# Editing a minibinder against an Elsinoe AA1-like protein

The target was an AA1-like domain-containing protein from the fungus Elsinoe, and the sequence used may be just one domain of it.

Target sequence: MSWLLAICSLLATIQSCTAESTSMTSNPPDTSPSPTATLSAFTISNLTSFRPRARLTTKLRSRISFTFSDPTVPNGVDVATCELAWSSSADQYAYHVPDYTRCSNPFFGFRISNKTYNGPGTFRLNLQHAYQVNKSDSEWTTFFANLTLGPRRMRCSSTSKGTTCRQKTARLTAPITSSAP

Starting 65-residue minibinder: MSPRDRRRYDLARDYLAYLGKKLGLTPAEQRELVREGLREWKRNPSVLTLEDSAERFDARRRRRR

This is the structural model for those sequences.
Amino acid sequence: MSWLLAICSLLATIQSCTAESTSMTSNPPDTSPSPTATLSAFTISNLTSFRPRARLTTKLRSRISFTFSDPTVPNGVDVATCELAWSSSADQYAYHVPDYTRCSNPFFGFRISNKTYNGPGTFRLNLQHAYQVNKSDSEWTTFFANLTLGPRRMRCSSTSKGTTCRQKTARLTAPITSSAP
Amino acid sequence: MSPRDRRRYDLARDYLAYLGKKLGLTPAEQRELVREGLREWKRNPSVLTLEDSAERFDARRRRRR
């Protein structure tokens, strides 16, 4: 009868071998997304982007604004307002902010991905949201997503002041692709 | 202080300021909340500590009315 107990122990040992994703820390972002990341997405709404006409760049700034929500957090959705204004006299290819811009809630952040800004309707957003999965933990995790904007997602119109682009649909979703501590 | 610790400190400070704005605190009350909340956060550096600090501060403020 002790042989049958040994078999049960062996099966329990086999069941303790799990396939775990360890891609959070060792490689560049997006090389190995976690299974949790594929089930969750950020939501973007009211995205508006403006670039003034060349003759008005000394009087008006370029700007971007949107509402950023993360419906995956356990305590419901807090809505952050994200915005940035910058001088249009800067070379559009020199627009580069290496760090994320904080939104109204500083756990939310965004940036325009390096060298992707090609006008107010064509650019790639990098998005981040940090929170504690377990609030009693002293650490929190930052989740990342990207959203590529172009003619399919943005509707643009021009006036004497410049070009304004707005998202076409009420919501845009940006799948979470990676995380870091 | 390490760069990571500075980023965490700055984020904690800014989150307390955000919570104060959301509660409708005056600039003076917001600065006081930030000071108290950071002191508590240093002892237990979690987001829950920041949120609890804001809730207690707001409760005290409401009682003074």
């Amino acid at each position: 009868m002790s042989w049958l107990l040994a078999i049960c122990s062996l099966l329990a040992t086999i069941q303790s071998c799990t396939a775990e994703s360890t891609s959070m820390t060792s490689n560049p972002p997006d090389t190995s997304p976690s299974p949790t990341a594929t089930l969750s997405a950020f939501t973007i709404s009211n995205l508006t982007s403006f670039r003034p006409r060349a003759r008005l760049t000394t009087k008006l700034r370029s700007r971007i604004s949107f509402t950023f929500s993360d419906p995956t957090v356990p305590n419901g959705v807090d809505v952050a307002t994200c915005e940035l204004a910058w001088s249009s006299s800067a070379d559009q290819y020199a627009y580069h902010v290496p760090d994320y811009t904080r939104c109204s809630n500083p756990f939310f952040g965004f940036r325009i991905s390096n060298k992707t800004y090609n006008g107010p309707g064509t650019f790639r957003l990098n998005l981040q949201h940090a929170y504690q999965v377990n609030k009693s933990d002293s650490e929190w995790t930052t989740f990342f997503a990207n959203l590529t904007l172009g003619p399919r997602r943005m509707r643009c119109s021009s006036t004497s002041k410049g070009t304004t682009c707005r998202q076409k649909t009420a919501r845009l979703t940006a799948p979470i692709t990676s995380s870091a501590p | 202080m390490s760069p990571r610790d500075r980023r965490r400190y700055d984020l904690a400070r800014d989150y307390l300021a955000y919570l104060g704005k959301k509660l409708g605190l005056t600039p003076a009350e917001q600065r006081e909340l930030v000071r108290e909340g950071l002191r508590e956060w240093k002892r237990n550096p979690s987001v829950l500590t920041l949120e609890d600090s804001a809730e207690r501060f707001d409760a005290r403020r409401r009682r003074r009315r």

The site comprised target loop residues around P106 and from Q132 to W140, along with nearby strand residues and the chain's end at P181.

All structures here were modelled, so every effect on binding is a prediction and not a measurement. Each step edited the reference, meaning the best design so far, and was compared with it. Edited positions always belong to the binder.

## Step 1: D to W at position 14, Y to N at 18, W to I at 41, S to L at 46

D14 and Y18 sat in helix 1, W41 in helix 2 and S46 in the following loop. The starting design had no reliable placement on the target, so their partners were unknown. In the model, the variant behaved as a compromised binder. It too lacked a dependable pose and was dropped.

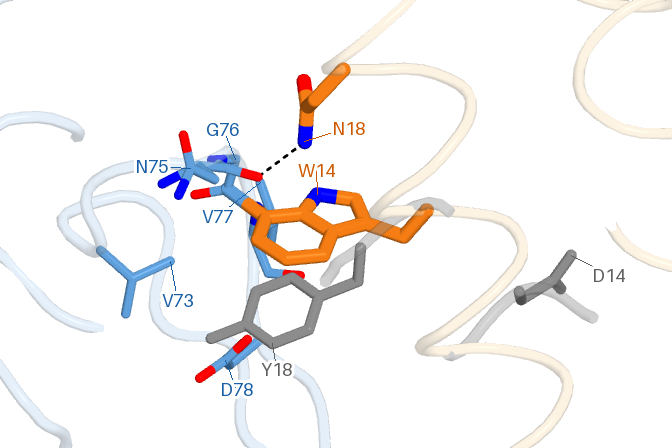
D to W at position 14 and Y to N at 18 near target V73 and N75 to D78, with old side chains gray (overlaid on the new pose), new ones orange and target residues blue. Only one of the repeated predictions is pictured each time, with dashes for its possible hydrogen bonds; the text goes by what most predictions agree on, which may be fewer bonds.

## Step 2: L to Y at position 11, P to A at 45, E to A at 51

L11 in helix 1, P45 in the loop and E51 in helix 3 had no assignable contacts. With these edits applied, predicted binding was reduced. The placement remained uncertain, offering no explanation, and the reference stood.

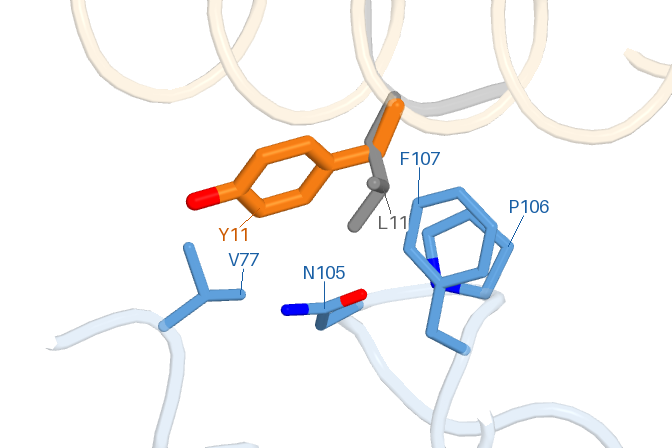
L to Y at position 11, with target V77, N105, P106 and F107.

## Step 3: W to E at position 41

This edit alone exchanged a large aromatic in helix 2, with no known partner, for an acid. It was expected to weaken binding and was discarded. Losing nonpolar surface may have mattered, but no trustworthy pose emerged to support that idea.

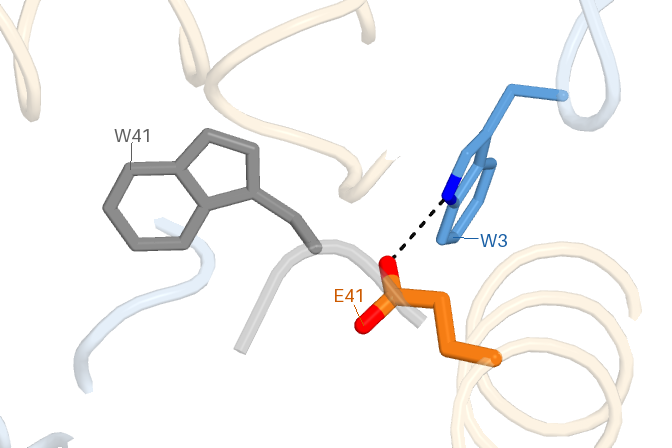
W to E at position 41, with target W3.

## Step 4: D to E at position 10, Y to F at 18, V to A at 47, L to Y at 48

These residues, in helices 1 and 3, likewise had no established contacts. Together the edits were expected to lower affinity. The binder still did not settle on the target, so the cause was unclear and the starting design remained the reference.

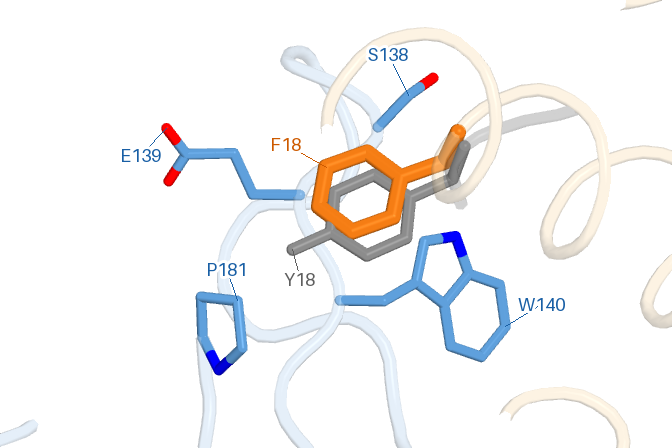
Y to F at position 18, with target S138, E139, W140 and P181.

## Step 5: L to A at position 48

L48 lay near the start of helix 3, without a defined partner. With alanine in place, the target was predicted to be engaged better than by the reference, and the edit was kept.

A credible pose now appeared, although A48 only grazed target Q132. The benefit probably came from removing bulk, which could have let neighboring binder residues approach the target.

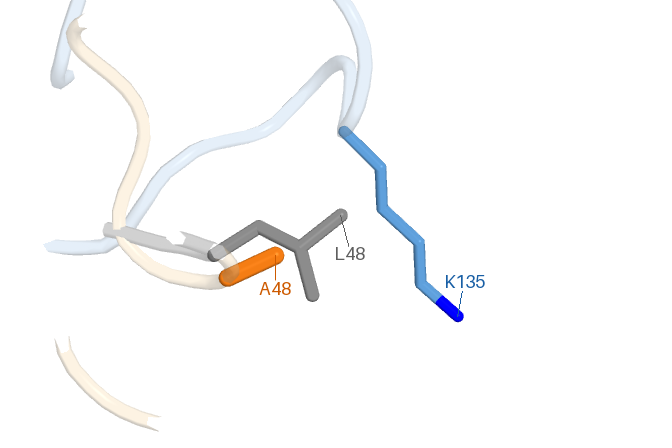
L to A at position 48, with target K135.

## Step 6: R to K at position 4, L to Y at 11, D to E at 14, V to I at 47

In helix 1, R4 formed a salt bridge with target E139, and L11 packed against target P106, F107 and W140. D14 paired with target R102 and rested on P106. In helix 3, V47 lay against target W140 and Q132, hydrogen bonding to the latter through its backbone.

The variant behaved as a poorer binder in the model and was set aside. The pose became unreliable. Even mostly conservative edits can disturb closely fitted positions, though none could be singled out here.

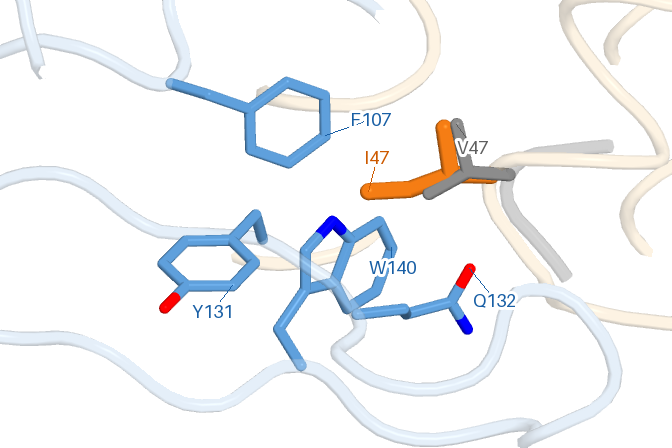
V to I at position 47, with target F107, Y131, Q132 and W140.

## Step 7: D to A at position 5, R to Y at 8, S to T at 46, V to M at 47

In helix 1, D5 had no lasting contact, while R8 lay on target W140 and hydrogen bonded to the backbone of target S138. Loop residue S46 brushed target Q132, K135 and D137, and V47 held target Q132 and W140. With the edits applied, predicted binding was enhanced, and all were carried forward.

Y8 packed against target A130, W140 and P181 and hydrogen bonded to T142. M47 reached target F107 and W140, T46 leaned on target Q132, and A5 stayed free. As the pose shifted, binder R4 traded its salt bridge for packing on target P181, and binder Y18 left target P106. An aromatic ring and a flexible nonpolar chain plausibly suited the surface around target W140, but neither was tested alone.

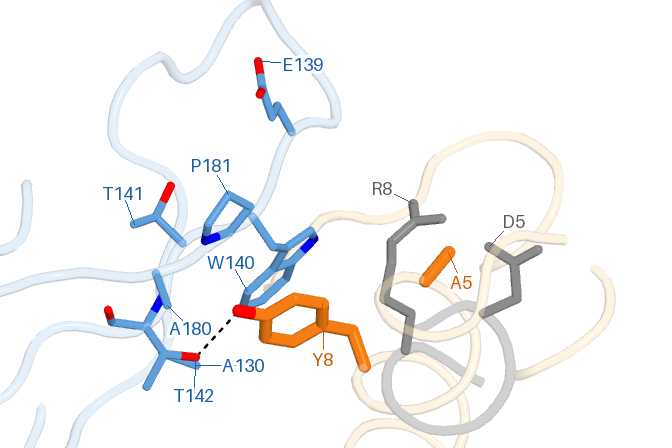
R to Y at position 8 and D to A at 5, with target A130, E139 to T142, A180 and P181.

## Step 8: K to Q at position 22, W to Y at 41

K22 in helix 1 made no steady contact, and W41 in helix 2 packed against target W140. The pair was expected to improve binding and entered the reference.

Y41 kept that packing and added a hydrogen bond to target W140, while Q22 remained unengaged. The pose moved, bringing binder L23 onto target W3 and T46 onto target S138, and taking Y8 off target A130. Tyrosine may have helped by combining a ring with a hydroxyl, both absent from the isoleucine and glutamate tried earlier.

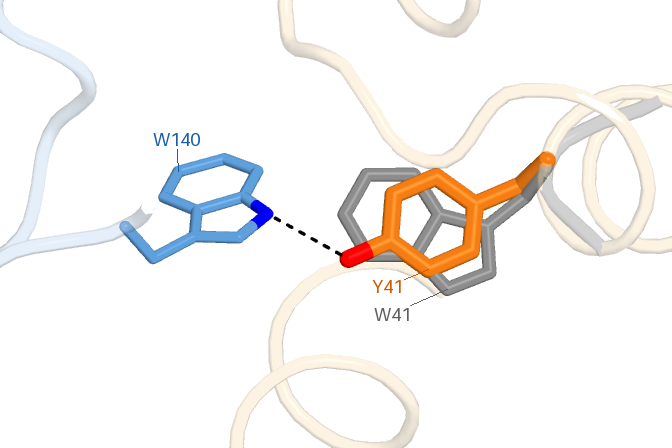
W to Y at position 41, with target W140.

## Step 9: P to D at position 45, E to L at 51

Loop residue P45 made backbone hydrogen bonds to target Q132 and W140 and packed on S138. E51 in helix 3 formed a salt bridge with target K135. These edits were expected to lower affinity sharply and were rejected.

No dependable pose survived. Proline may have held the loop in shape for its backbone bonds, and leucine could not replace the charge pair. Either loss could have contributed.

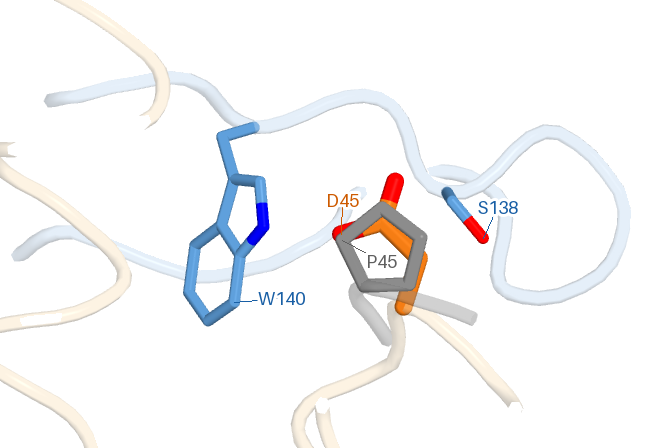
P to D at position 45, with target S138 and W140.

## Step 10: T to S at position 46, S to A at 53

T46 in the loop packed against target S136 and S138, whereas S53 in helix 3 had no regular partner. With these edits in place, modelled engagement was worse than for the reference, which was retained.

S46 only skimmed target Q132 and W140, and A53 stayed clear. Binder R7 lost a hydrogen bond to target T142, and L23 left target W3. Threonine's methyl group may have helped seat the loop.

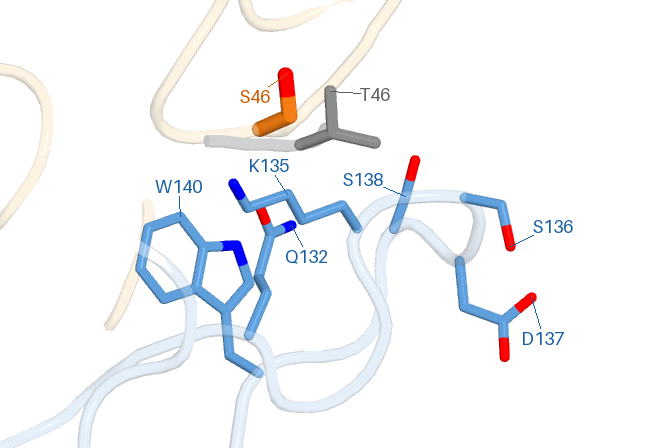
T to S at position 46, with target Q132, K135 to S138 and W140.

## Step 11: N to K at position 44, D to N at 58

Neither N44 in the loop nor D58 in helix 3 touched the target consistently. The variant behaved as an improved binder in the model and became the reference.

The new residues were equally unengaged, and binder P45 lost its backbone bond to target W140. The contacts therefore did not explain the gain.

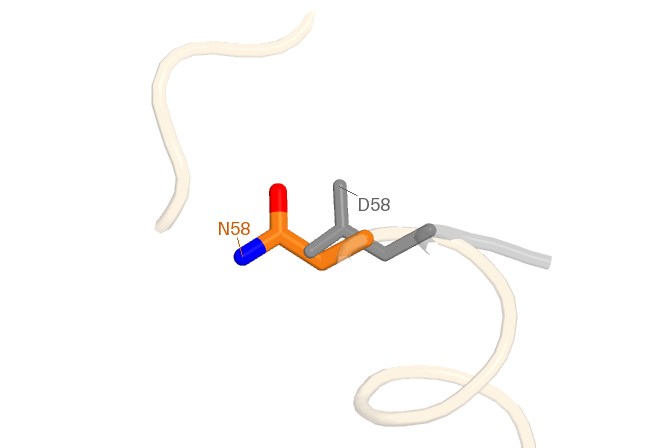
D to N at position 58, with no target residue close enough to draw.

## Step 12: R to Y at position 7, D to L at 14, K to R at 21

Along helix 1, R7 hydrogen bonded to target T142, D14 paired with target R102 and touched P106, and K21 had no stable contact. With the edits applied, predicted binding was enhanced, and they were retained.

Y7 hydrogen bonded to target Q128, L14 packed on target P106, and R21 remained free. The salt bridge was thus dispensable in this combination. Leucine may have matched the nonpolar proline ring better, though the credit could not be divided.

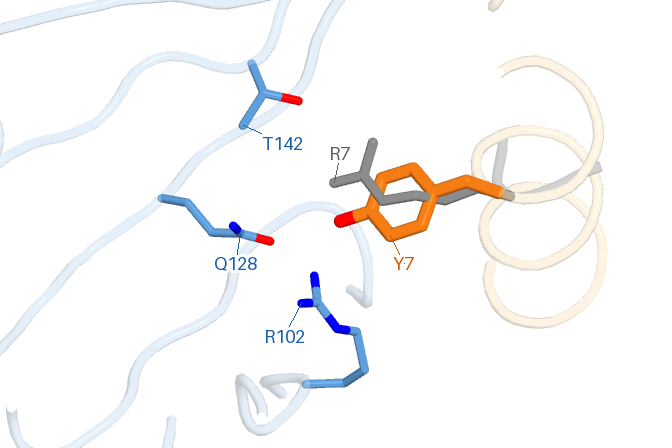
R to Y at position 7, with target R102, Q128 and T142.

## Step 13: A to H at position 48

A48 in helix 3 made only glancing contact with target K135. Histidine was expected to weaken binding, so alanine stayed.

H48 packed against target K135, but added contact did not mean a better fit. Leucine had also fared worse than alanine, as had a variant containing tyrosine here, suggesting limited room.

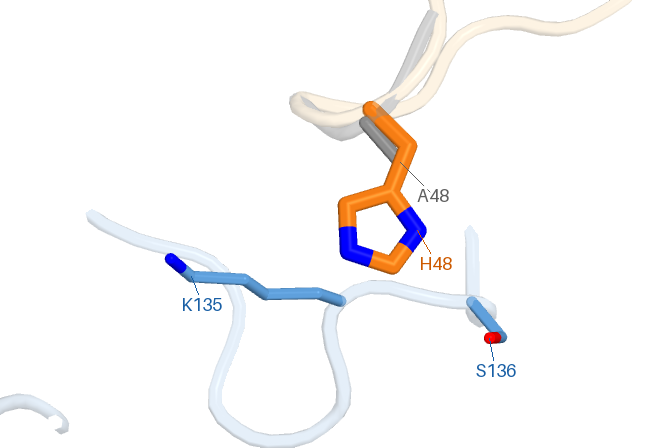
A to H at position 48, with target K135 and S136.

## Step 14: Y to W at position 18

Y18 in helix 1 lay across target S104, N105 and P106. Tryptophan was expected to lower affinity and was not adopted.

W18 still touched target S104 but exchanged N105 and P106 for C8. The larger ring system apparently fitted this target loop less well.

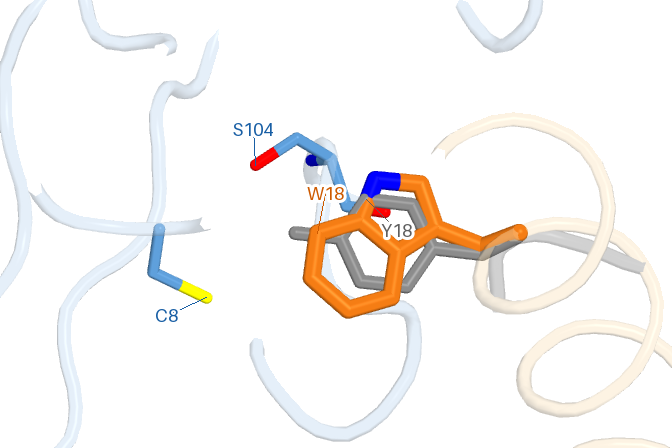
Y to W at position 18, with target C8 and S104.

## Step 15: A to L at position 12

A12 in helix 1 sat just within reach of target F107. With leucine in place, the target was predicted to be engaged far worse than by the reference, and the edit was abandoned.

L12 packed on target W140 and the pose shifted. Binder L14 gained contact with target R102 and Y41 bonded to target Q132, but Y7 lost target Q128 and T46 lost target S138. The extra bulk probably pushed the binder out of its favored seating.

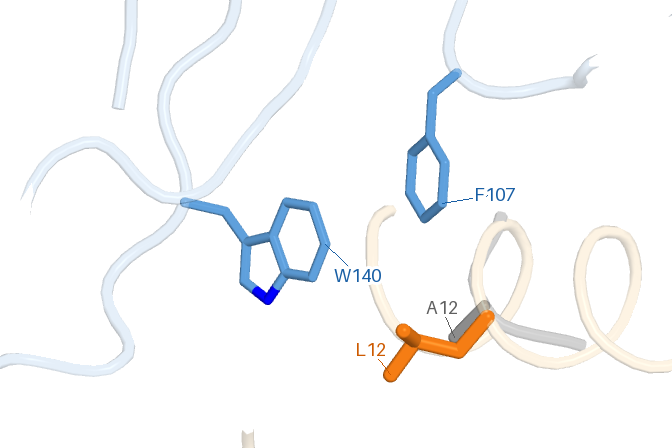
A to L at position 12, with target F107 and W140.

## Step 16: L to I at position 50, E to A at 51

In helix 3, L50 lightly touched target F107, and E51 paired with target K135. The variant behaved as a compromised binder in the model, leaving the reference unchanged.

I50 packed on target F107, while A51 merely brushed target L4. In the shifted pose, binder P45 bonded to target W140 again and T46 met target Q132, but Y18 left target N105. The missing salt bridge was a plausible cause, although position 51 was never edited alone.

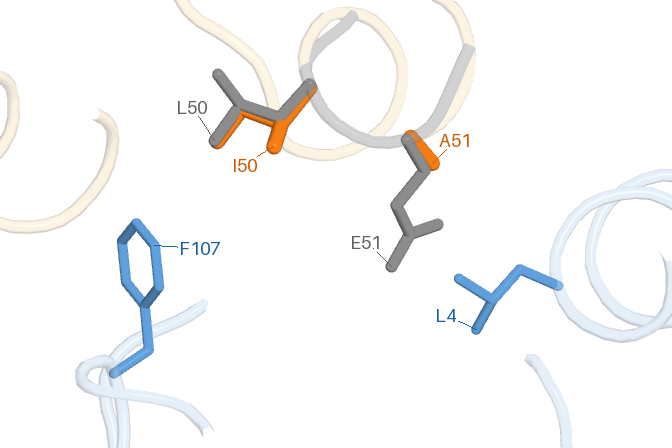
E to A at position 51 and L to I at 50, with target L4 and F107.

## The resulting design

The best design came from step 12 and carried the edits of steps 5, 7, 8, 11 and 12. It had a confidently modelled interface and was predicted to bind far better than the start.

Final sequence: MSPRARYYYDLARLYLAYLGRQLGLTPAEQRELVREGLREYKRKPTMATLEDSAERFNARRRRRR

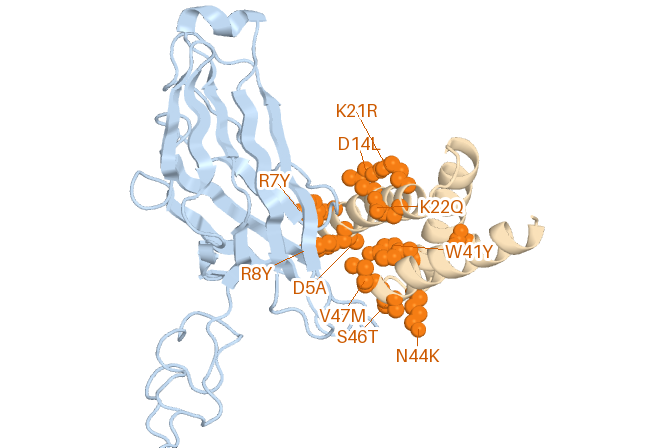
The whole complex, with the target pale blue, the binder pale orange and side chains that differ from the start as orange spheres.

## What this target wants from a binder

The predictions favored aromatic and nonpolar side chains over target P106, F107 and W140. Binder L11, L14, Y15 and Y18 covered the P106 loop, while Y8, Y41 and M47 surrounded W140, with M47 also reaching F107.

They also favored polar contacts around that packing. Tyrosines at binder positions 7, 8 and 41 hydrogen bonded to target Q128, T142 and W140, respectively. The backbone at binder P45 and M47 held target Q132, with P45 and T46 resting on target S138. Binder E51 paired with target K135, and R4 held target P181.

Single edits argued against enlarging the alanines at 12 and 48, or placing tryptophan at 18. Grouped edits suggested, less firmly, keeping L11, P45, T46 and E51. Larger side chains sometimes made new contacts yet lowered predicted affinity, so the models favored leaving room where the two surfaces came close.